The site in play on bacterial TsaE, a tRNA threonylcarbamoyladenosine biosynthesis protein, poses a mixed chemical problem. Aromatic and aliphatic side chains sit among glutamates and exposed loop backbone, so a binder has to cover greasy surface without leaving polar groups stripped of both water and partners. Here a 70-residue minibinder is varied one change at a time, each made on the baseline, meaning the best design so far. All structures and shifts in binding are computed, with nothing measured at the bench.

Target sequence: MQRAGTSIGSAPGGVAVSRFTLISPDVETTLMIGEEVGRLLPGGSFVALTGELGAGKSQLAKGIAQGLGVAGWAALRSPTFTLMLTYHGGRCVMHHVDFYRLAEAPELPGEIEEAMNSPTDVCVVEWAQVWRELWPRRFVHIELEGLEDNRRRVTIHDDFDMLPGLQKAVSRWAETESG

Starting binder sequence: MTNKELAEIRYAEYMAAERHLKAVEAEKAADPGSKEIGKKYKVALVPYYYTRDLYAQVMRKVRKEEREQQ

Co-folded model of the target and the binder:
Amino acid sequence: MQRAGTSIGSAPGGVAVSRFTLISPDVETTLMIGEEVGRLLPGGSFVALTGELGAGKSQLAKGIAQGLGVAGWAALRSPTFTLMLTYHGGRCVMHHVDFYRLAEAPELPGEIEEAMNSPTDVCVVEWAQVWRELWPRRFVHIELEGLEDNRRRVTIHDDFDMLPGLQKAVSRWAETESG
Amino acid sequence: MTNKELAEIRYAEYMAAERHLKAVEAEKAADPGSKEIGKKYKVALVPYYYTRDLYAQVMRKVRKEEREQQ
Repeated sequence: MQRAGTSIGSAPGGVAVSRFTLISPDVETTLMIGEEVGRLLPGGSFVALTGELGAGKSQLAKGIAQGLGVAGWAALRSPTFTLMLTYHGGRCVMHHVDFYRLAEAPELPGEIEEAMNSPTDVCVVEWAQVWRELWPRRFVHIELEGLEDNRRRVTIHDDFDMLPGLQKAVSRWAETESG
Repeated sequence: MTNKELAEIRYAEYMAAERHLKAVEAEKAADPGSKEIGKKYKVALVPYYYTRDLYAQVMRKVRKEEREQQ
């Protein structure tokens, strides 16, 4: 911070490690991880959900919706065919989007692009890698990987410090090398 | 069909999708501003990830069966 030529307001590069690797043993834990993320997300956040088919991306999205407190979160499921569903009644509006069907589109529908860039709404996107080039400048990226015995590895990349307090909130699920 | 036989099929499908994605990546690198090639790339991503995931899933079943036979 004290270096000449660098104004640090502790530039984002001075932030502690921003990757959190968690083990979820079941669907319920995946939901709880999502809830902690949703509780921490500021309005205007973009969350990219990527990872293996059936690994629980929609359950994580449901947890986020629960953590934001939106109405109807318990019935949340992937909007693959409708492309986007919007939930109200919580701390902020949440848009749940799935890019799977948009791979062949020449561009994103305007309403989806608006949702992704909203200064106030949370936008959670499954199959987000399909339109990686259109991700906002600041984002949270969460990967889900299937493991043996129906477990999941959930990796949360918070390189932009959108989730202050995440480490404490999810520490009980942290993957450890020492066991 | 056994899970081992299914795994061979899934692997072949995965490798074919990977080869296609790599070919499209080379086209994209040669003409990065092309909207047509950009669409081709996104279209190629879906079967790549889909087949990779199906292969990973069947392989977990194969490994589980092998553990249970020990």

The starting binder meets TsaE with its second helix. Binder residues from Lys39 to Tyr50 cover the region around target Tyr100, Trp127 and Trp131, while those from Asp53 to Arg67 run past target Glu52, Leu53 and the strand from Gly146 to Glu148.

## Step 1: Arg67Tyr

Arg67Tyr is worth a look, because it is predicted to impair binding severely. Arg67, near the binder's C-terminus, forms a salt bridge with target Glu148. Neutral tyrosine cannot replace that charge pair, which may be why this variant has no reliable bound arrangement. The starting design stays the baseline.

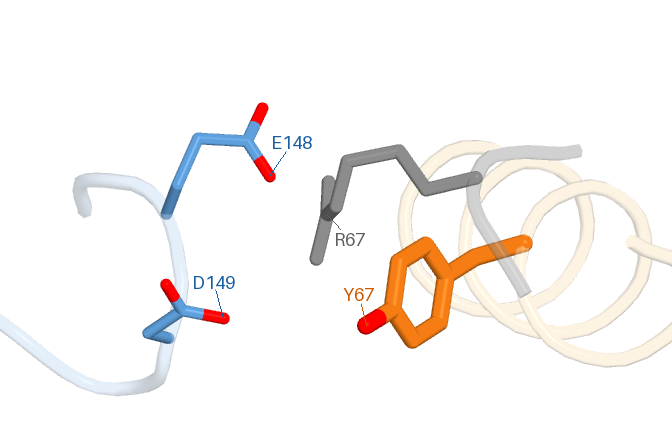
Arg67Tyr beside target Glu148 and Asp149, with the old side chain in gray, the new one in orange and target residues in blue. Dashes in these pictures mark polar contacts in a single prediction; only those that persist from model to model count as bonds in the text.

## Step 2: Asp53Tyr

Predicted binding under Asp53Tyr is badly impaired. Binder Asp53 lies against target Glu52 and Leu53 and hydrogen bonds to the Leu53 backbone. The tyrosine variant cannot be placed with confidence, plausibly because a large ring does not fit where a short polar group meets the loop. Asp53 stays.

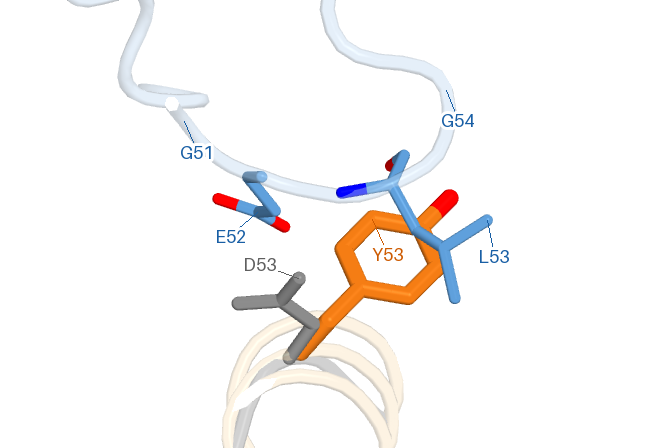
Asp53Tyr laid onto the earlier design's pose, with target Gly51, Glu52, Leu53 and Gly54.

## Step 3: Val46Ile

If Val46Ile is made, binding is expected to be better. Binder Val46 rests on target Tyr100 and Trp127. Isoleucine keeps both and also reaches target Ala103, while binder Lys42 gains contact with target Val130. The extra carbon probably fills spare hydrophobic space while preserving valine's branched shape. This variant becomes the baseline.

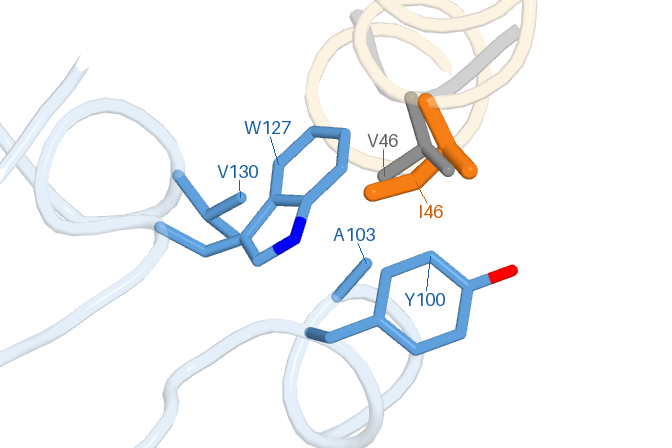
Val46Ile among target Tyr100, Ala103, Trp127 and Val130.

## Step 4: Leu45Val

Under Leu45Val, predicted affinity goes down sharply. Binder Leu45 only grazes target Gln129 and Val130, yet the variant's placement becomes uncertain, so the contacts do not explain the loss. Valine favors helices less than leucine does, and it might disturb the binder's own structure here. Leu45 stays.

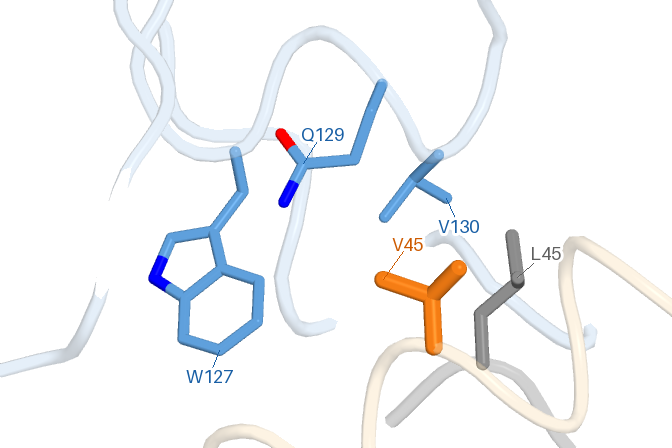
Leu45Val near target Trp127, Gln129 and Val130.

## Step 5: Arg60Glu

Against the baseline, the Arg60Glu variant loses heavily on computed affinity. Binder Arg60 forms a salt bridge with target Glu52, hydrogen bonds to the backbone of target Gly146, and lies along that strand through Glu148. Glutamate would bring negative charge between two acidic residues and remove the hydrogen bond donor. No convincing complex emerges, and the change is dropped.

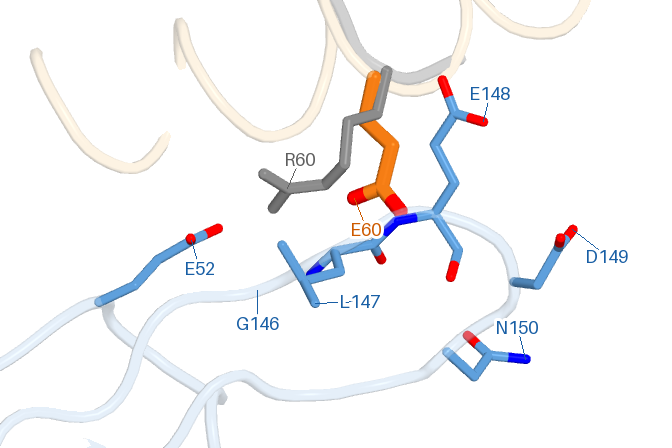
Arg60Glu laid onto the earlier design's pose, with target Glu52 and Gly146 through Asn150.

## Step 6: Arg60Val

In the Arg60Val variant, modelled recognition of the target is far poorer. Valine adds no negative charge, yet the binder again lacks a dependable placement. Repulsion alone therefore cannot account for both results at this position. More likely the site needs what arginine supplies: reach, positive charge and hydrogen bond donors. Arg60 stays.

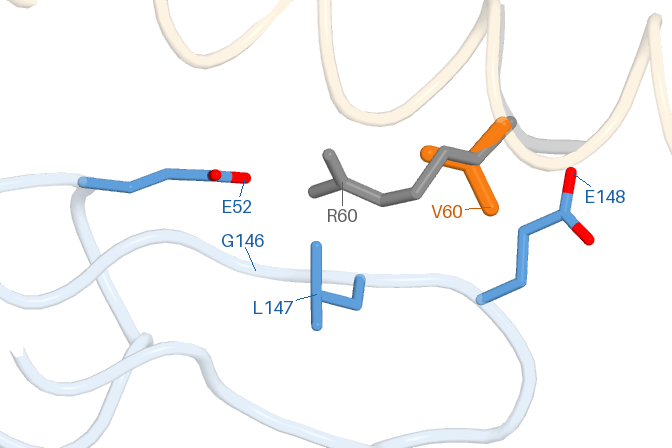
Arg60Val laid onto the earlier design's pose, with target Glu52, Gly146, Leu147 and Glu148.

## Step 7: Tyr50Ile

Tyr50Ile deserves a look, because it improves predicted binding. Binder Tyr50 leans on target Leu53, whereas isoleucine touches both Leu53 and target Trp127. A compact aliphatic group seems to fit between them better than a long ring does, so a smaller residue can make the more useful contact. Ile50 joins Ile46 in the baseline.

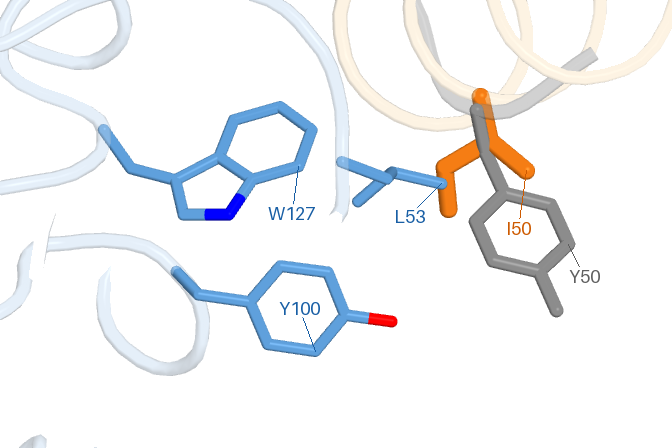
Tyr50Ile with target Leu53, Tyr100 and Trp127.

## Step 8: Arg63Glu

Computed binding under Arg63Glu is greatly impaired. Binder Arg63 only brushes target Glu148, but glutamate puts a like charge close to it. Repulsion is the likely cause, a reminder that charge matters even where direct contact is slight. Arg63 stays.

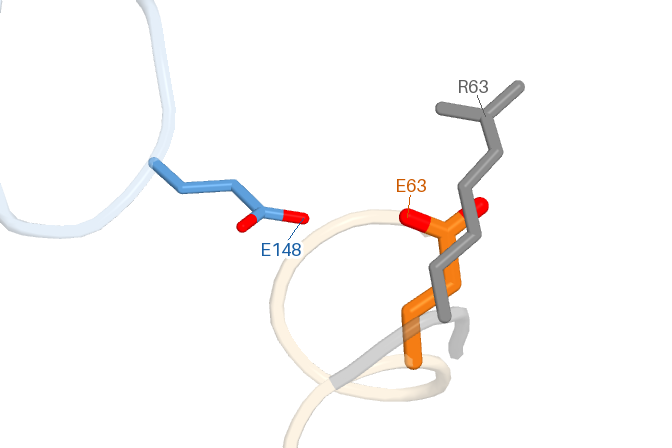
Arg63Glu next to target Glu148.

## Step 9: Gln57Ala

If Gln57Ala is made, binding is expected to be much poorer. Binder Gln57 hydrogen bonds to target Glu52 and to the backbone of target Leu53. Alanine suits a helix but can make neither bond, which probably explains why no well-defined complex is predicted. The baseline is unchanged.

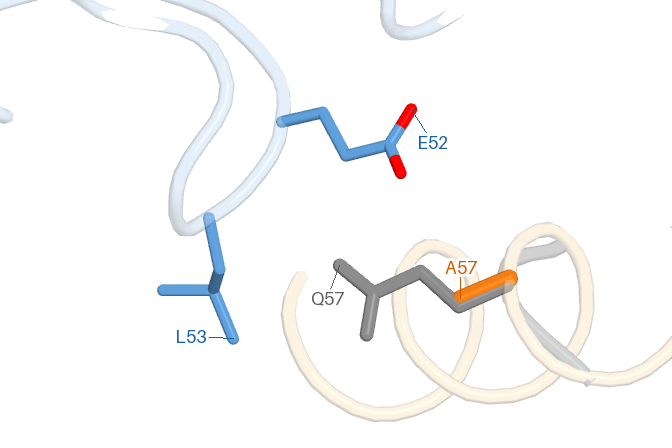
Gln57Ala laid onto the earlier design's pose, with target Glu52 and Leu53.

## Step 10: Arg67Asn

Under Arg67Asn, modelled affinity goes down. In this baseline, binder Arg67 still pairs with target Glu148, while the shorter, neutral asparagine makes no lasting contact. The missing salt bridge is a reasonable explanation, and Arg67 stays.

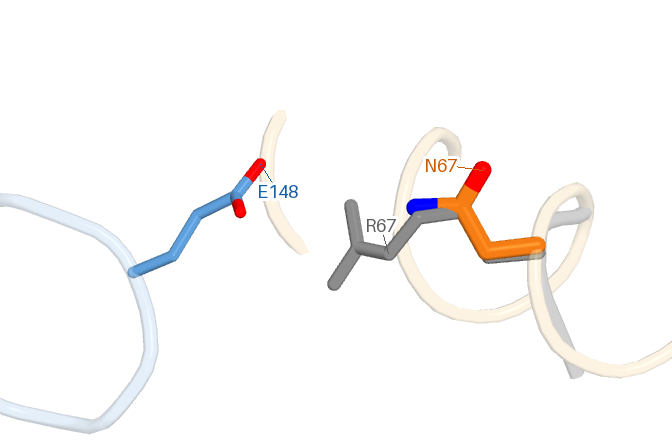
Arg67Asn with target Glu148.

## Step 11: Gln57Tyr

Against the baseline, the Gln57Tyr variant loses by a wide margin on predicted affinity. Its bound position is unreliable, as with alanine. Tyrosine can hydrogen bond, but its hydroxyl presumably cannot sit where the glutamine amide meets target Glu52 and Leu53. Both replacements point to a need for that precise polar geometry, so Gln57 stays.

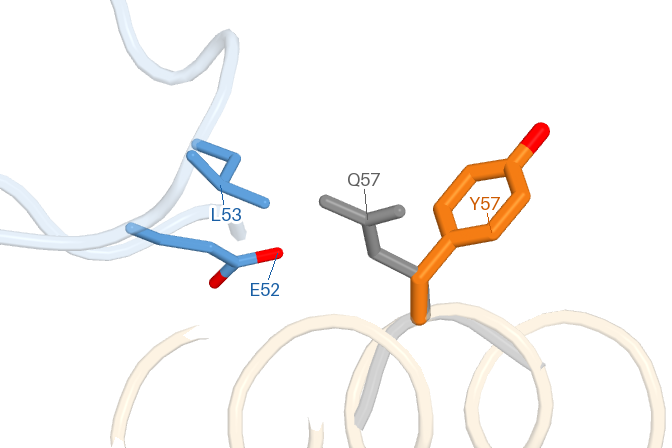
Gln57Tyr laid onto the earlier design's pose, with target Glu52 and Leu53.

## Step 12: Lys42Arg

In the Lys42Arg variant, predicted recognition of the target is better. Binder Lys42 contacts target Ala103 and Trp131 and forms a salt bridge with Glu133. Arginine gives up that bridge, hydrogen bonds to the backbone of target Ala103 and Ala105, and lies against Ala103, Val130 and Trp131. Its broad guanidinium group can serve several backbone carbonyls at once, which appears to outweigh the lost pairing. Arg42 enters the baseline.

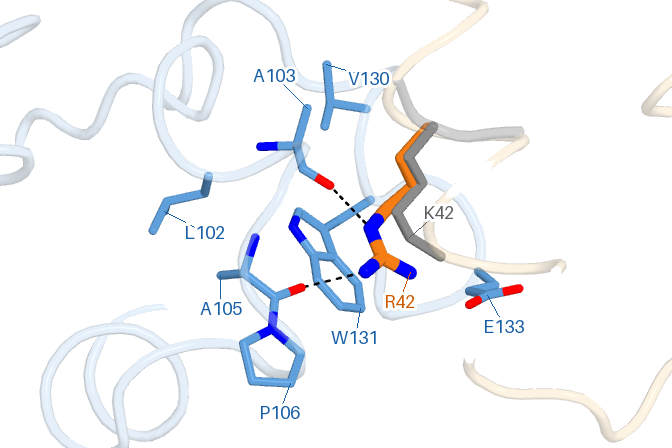
Lys42Arg with target Leu102, Ala103, Ala105, Pro106, Val130, Trp131 and Glu133.

## Step 13: Arg67Tyr

Arg67Tyr is worth a second look, because on this baseline it hardly moves predicted binding. Binder Arg67 now only skims target Glu148, and tyrosine finds no steady partner. The same change was very costly in step 1, when it removed a salt bridge. There may now be less to lose, with the improved interface elsewhere adding tolerance. The baseline keeps Arg67.

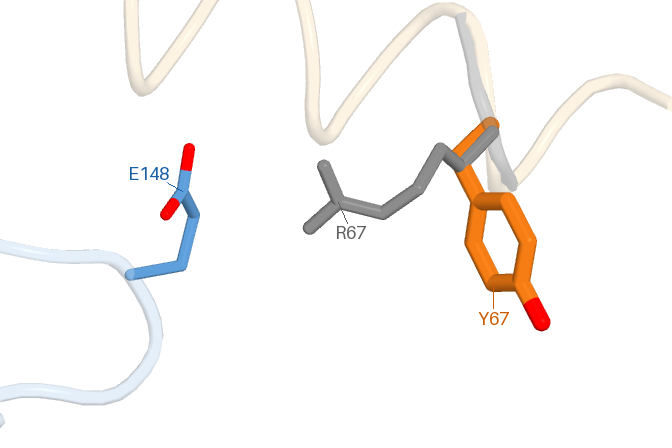
Arg67Tyr with target Glu148.

## Step 14: Lys4Arg

Modelled binding under Lys4Arg is preserved. Position 4 is on the binder's first helix, and neither side chain holds a contact with the target. A swap that conserves charge away from the interface has little obvious way to matter, and it is not carried forward.

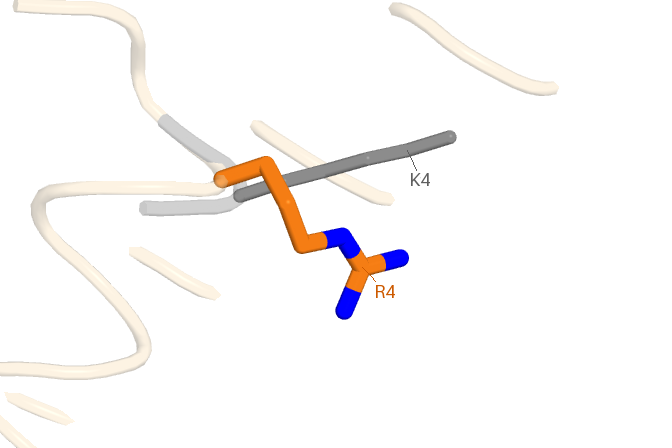
Lys4Arg, with no target residue close enough to be drawn.

## Step 15: Arg67Lys

If Arg67Lys is made, binding is expected to be comparable. Lysine keeps the charge but has no stable contact in place of arginine's faint one with target Glu148. Since neutral tyrosine also ties, this baseline seems to depend little on binder position 67. Arg67 remains.

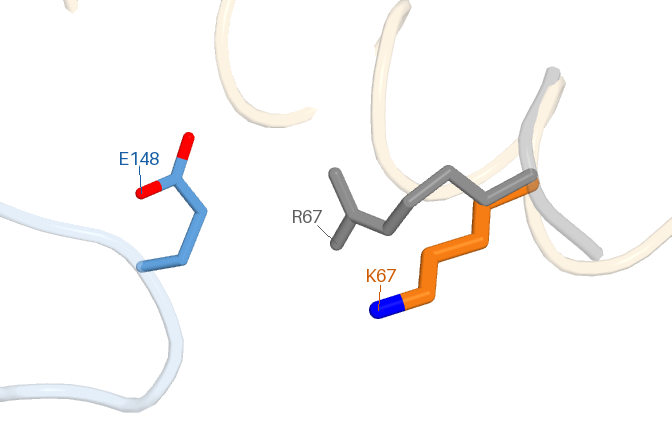
Arg67Lys with target Glu148.

## Step 16: Tyr49His

Under Tyr49His, computed affinity holds steady. Both rings at binder position 49 sit against target Trp127 and Gln129, suggesting that a flat face matters more here than the tyrosine hydroxyl. The baseline keeps Tyr49.

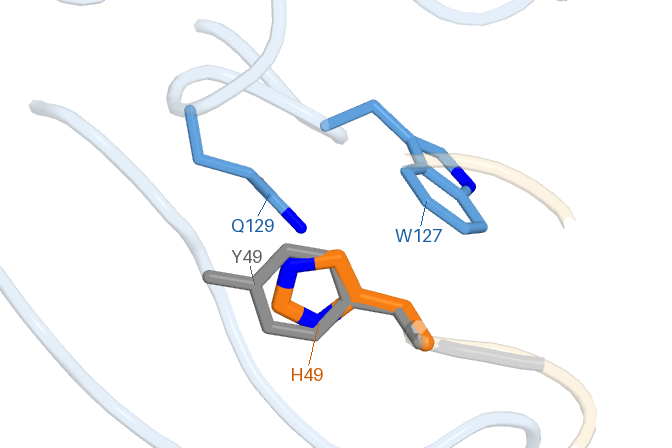
Tyr49His with target Trp127 and Gln129.

## Step 17: Val43Ile

Against the baseline, the Val43Ile variant ties on predicted affinity. Binder Val43 touches target Ala103 and Glu104, while isoleucine touches only Glu104. Unlike at binder position 46, the added carbon reaches no new partner. Val43 stays.

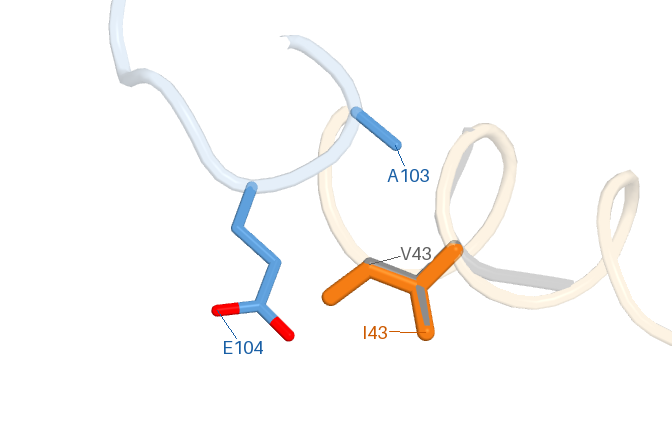
Val43Ile with target Ala103 and Glu104.

## The best design and what TsaE wants

The best design in the series is Lys42Arg/Val46Ile/Tyr50Ile. It is predicted to bind far better than the start, and its interface is modelled with confidence. In that model, target Glu133 pairs with Lys28 from the binder's first helix. Both new isoleucines rest on target Trp127, although the earlier contacts of Ile46 with target Ala103 and Ile50 with target Leu53 are no longer evident.

Final binder sequence: MTNKELAEIRYAEYMAAERHLKAVEAEKAADPGSKEIGKKYRVALIPYYITRDLYAQVMRKVRKEEREQQ

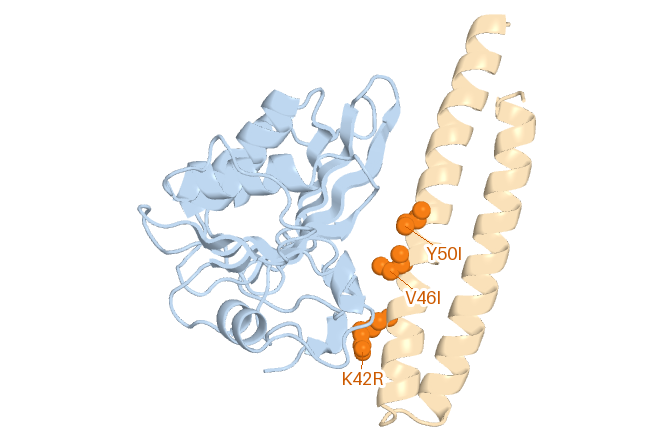
The whole final complex, with the target in pale blue, the binder in pale orange and side chains that differ from the start as orange spheres.

The predictions favor a helix with a compact hydrophobic center and polar anchors on either side. Isoleucines at binder positions 46 and 50 suit the patch around target Trp127, with either tyrosine or histidine at 49. On one side, arginine is preferred to lysine at binder position 42, where it engages target loop backbone. On the other, the binder does best with short, polar Asp53, the amide of Gln57 and long, cationic Arg60, which together hold target Glu52, Leu53 and the Gly146 strand.

The predictions disfavor tyrosine at binder positions 53 and 57, trimming away the polar groups at 57 and 60, valine at 45, and acidic residues at 60 or 63 near target Glu148. Conservative changes at binder positions 4 and 43 make little difference, and Arg67 appears to matter only in designs where it forms its salt bridge.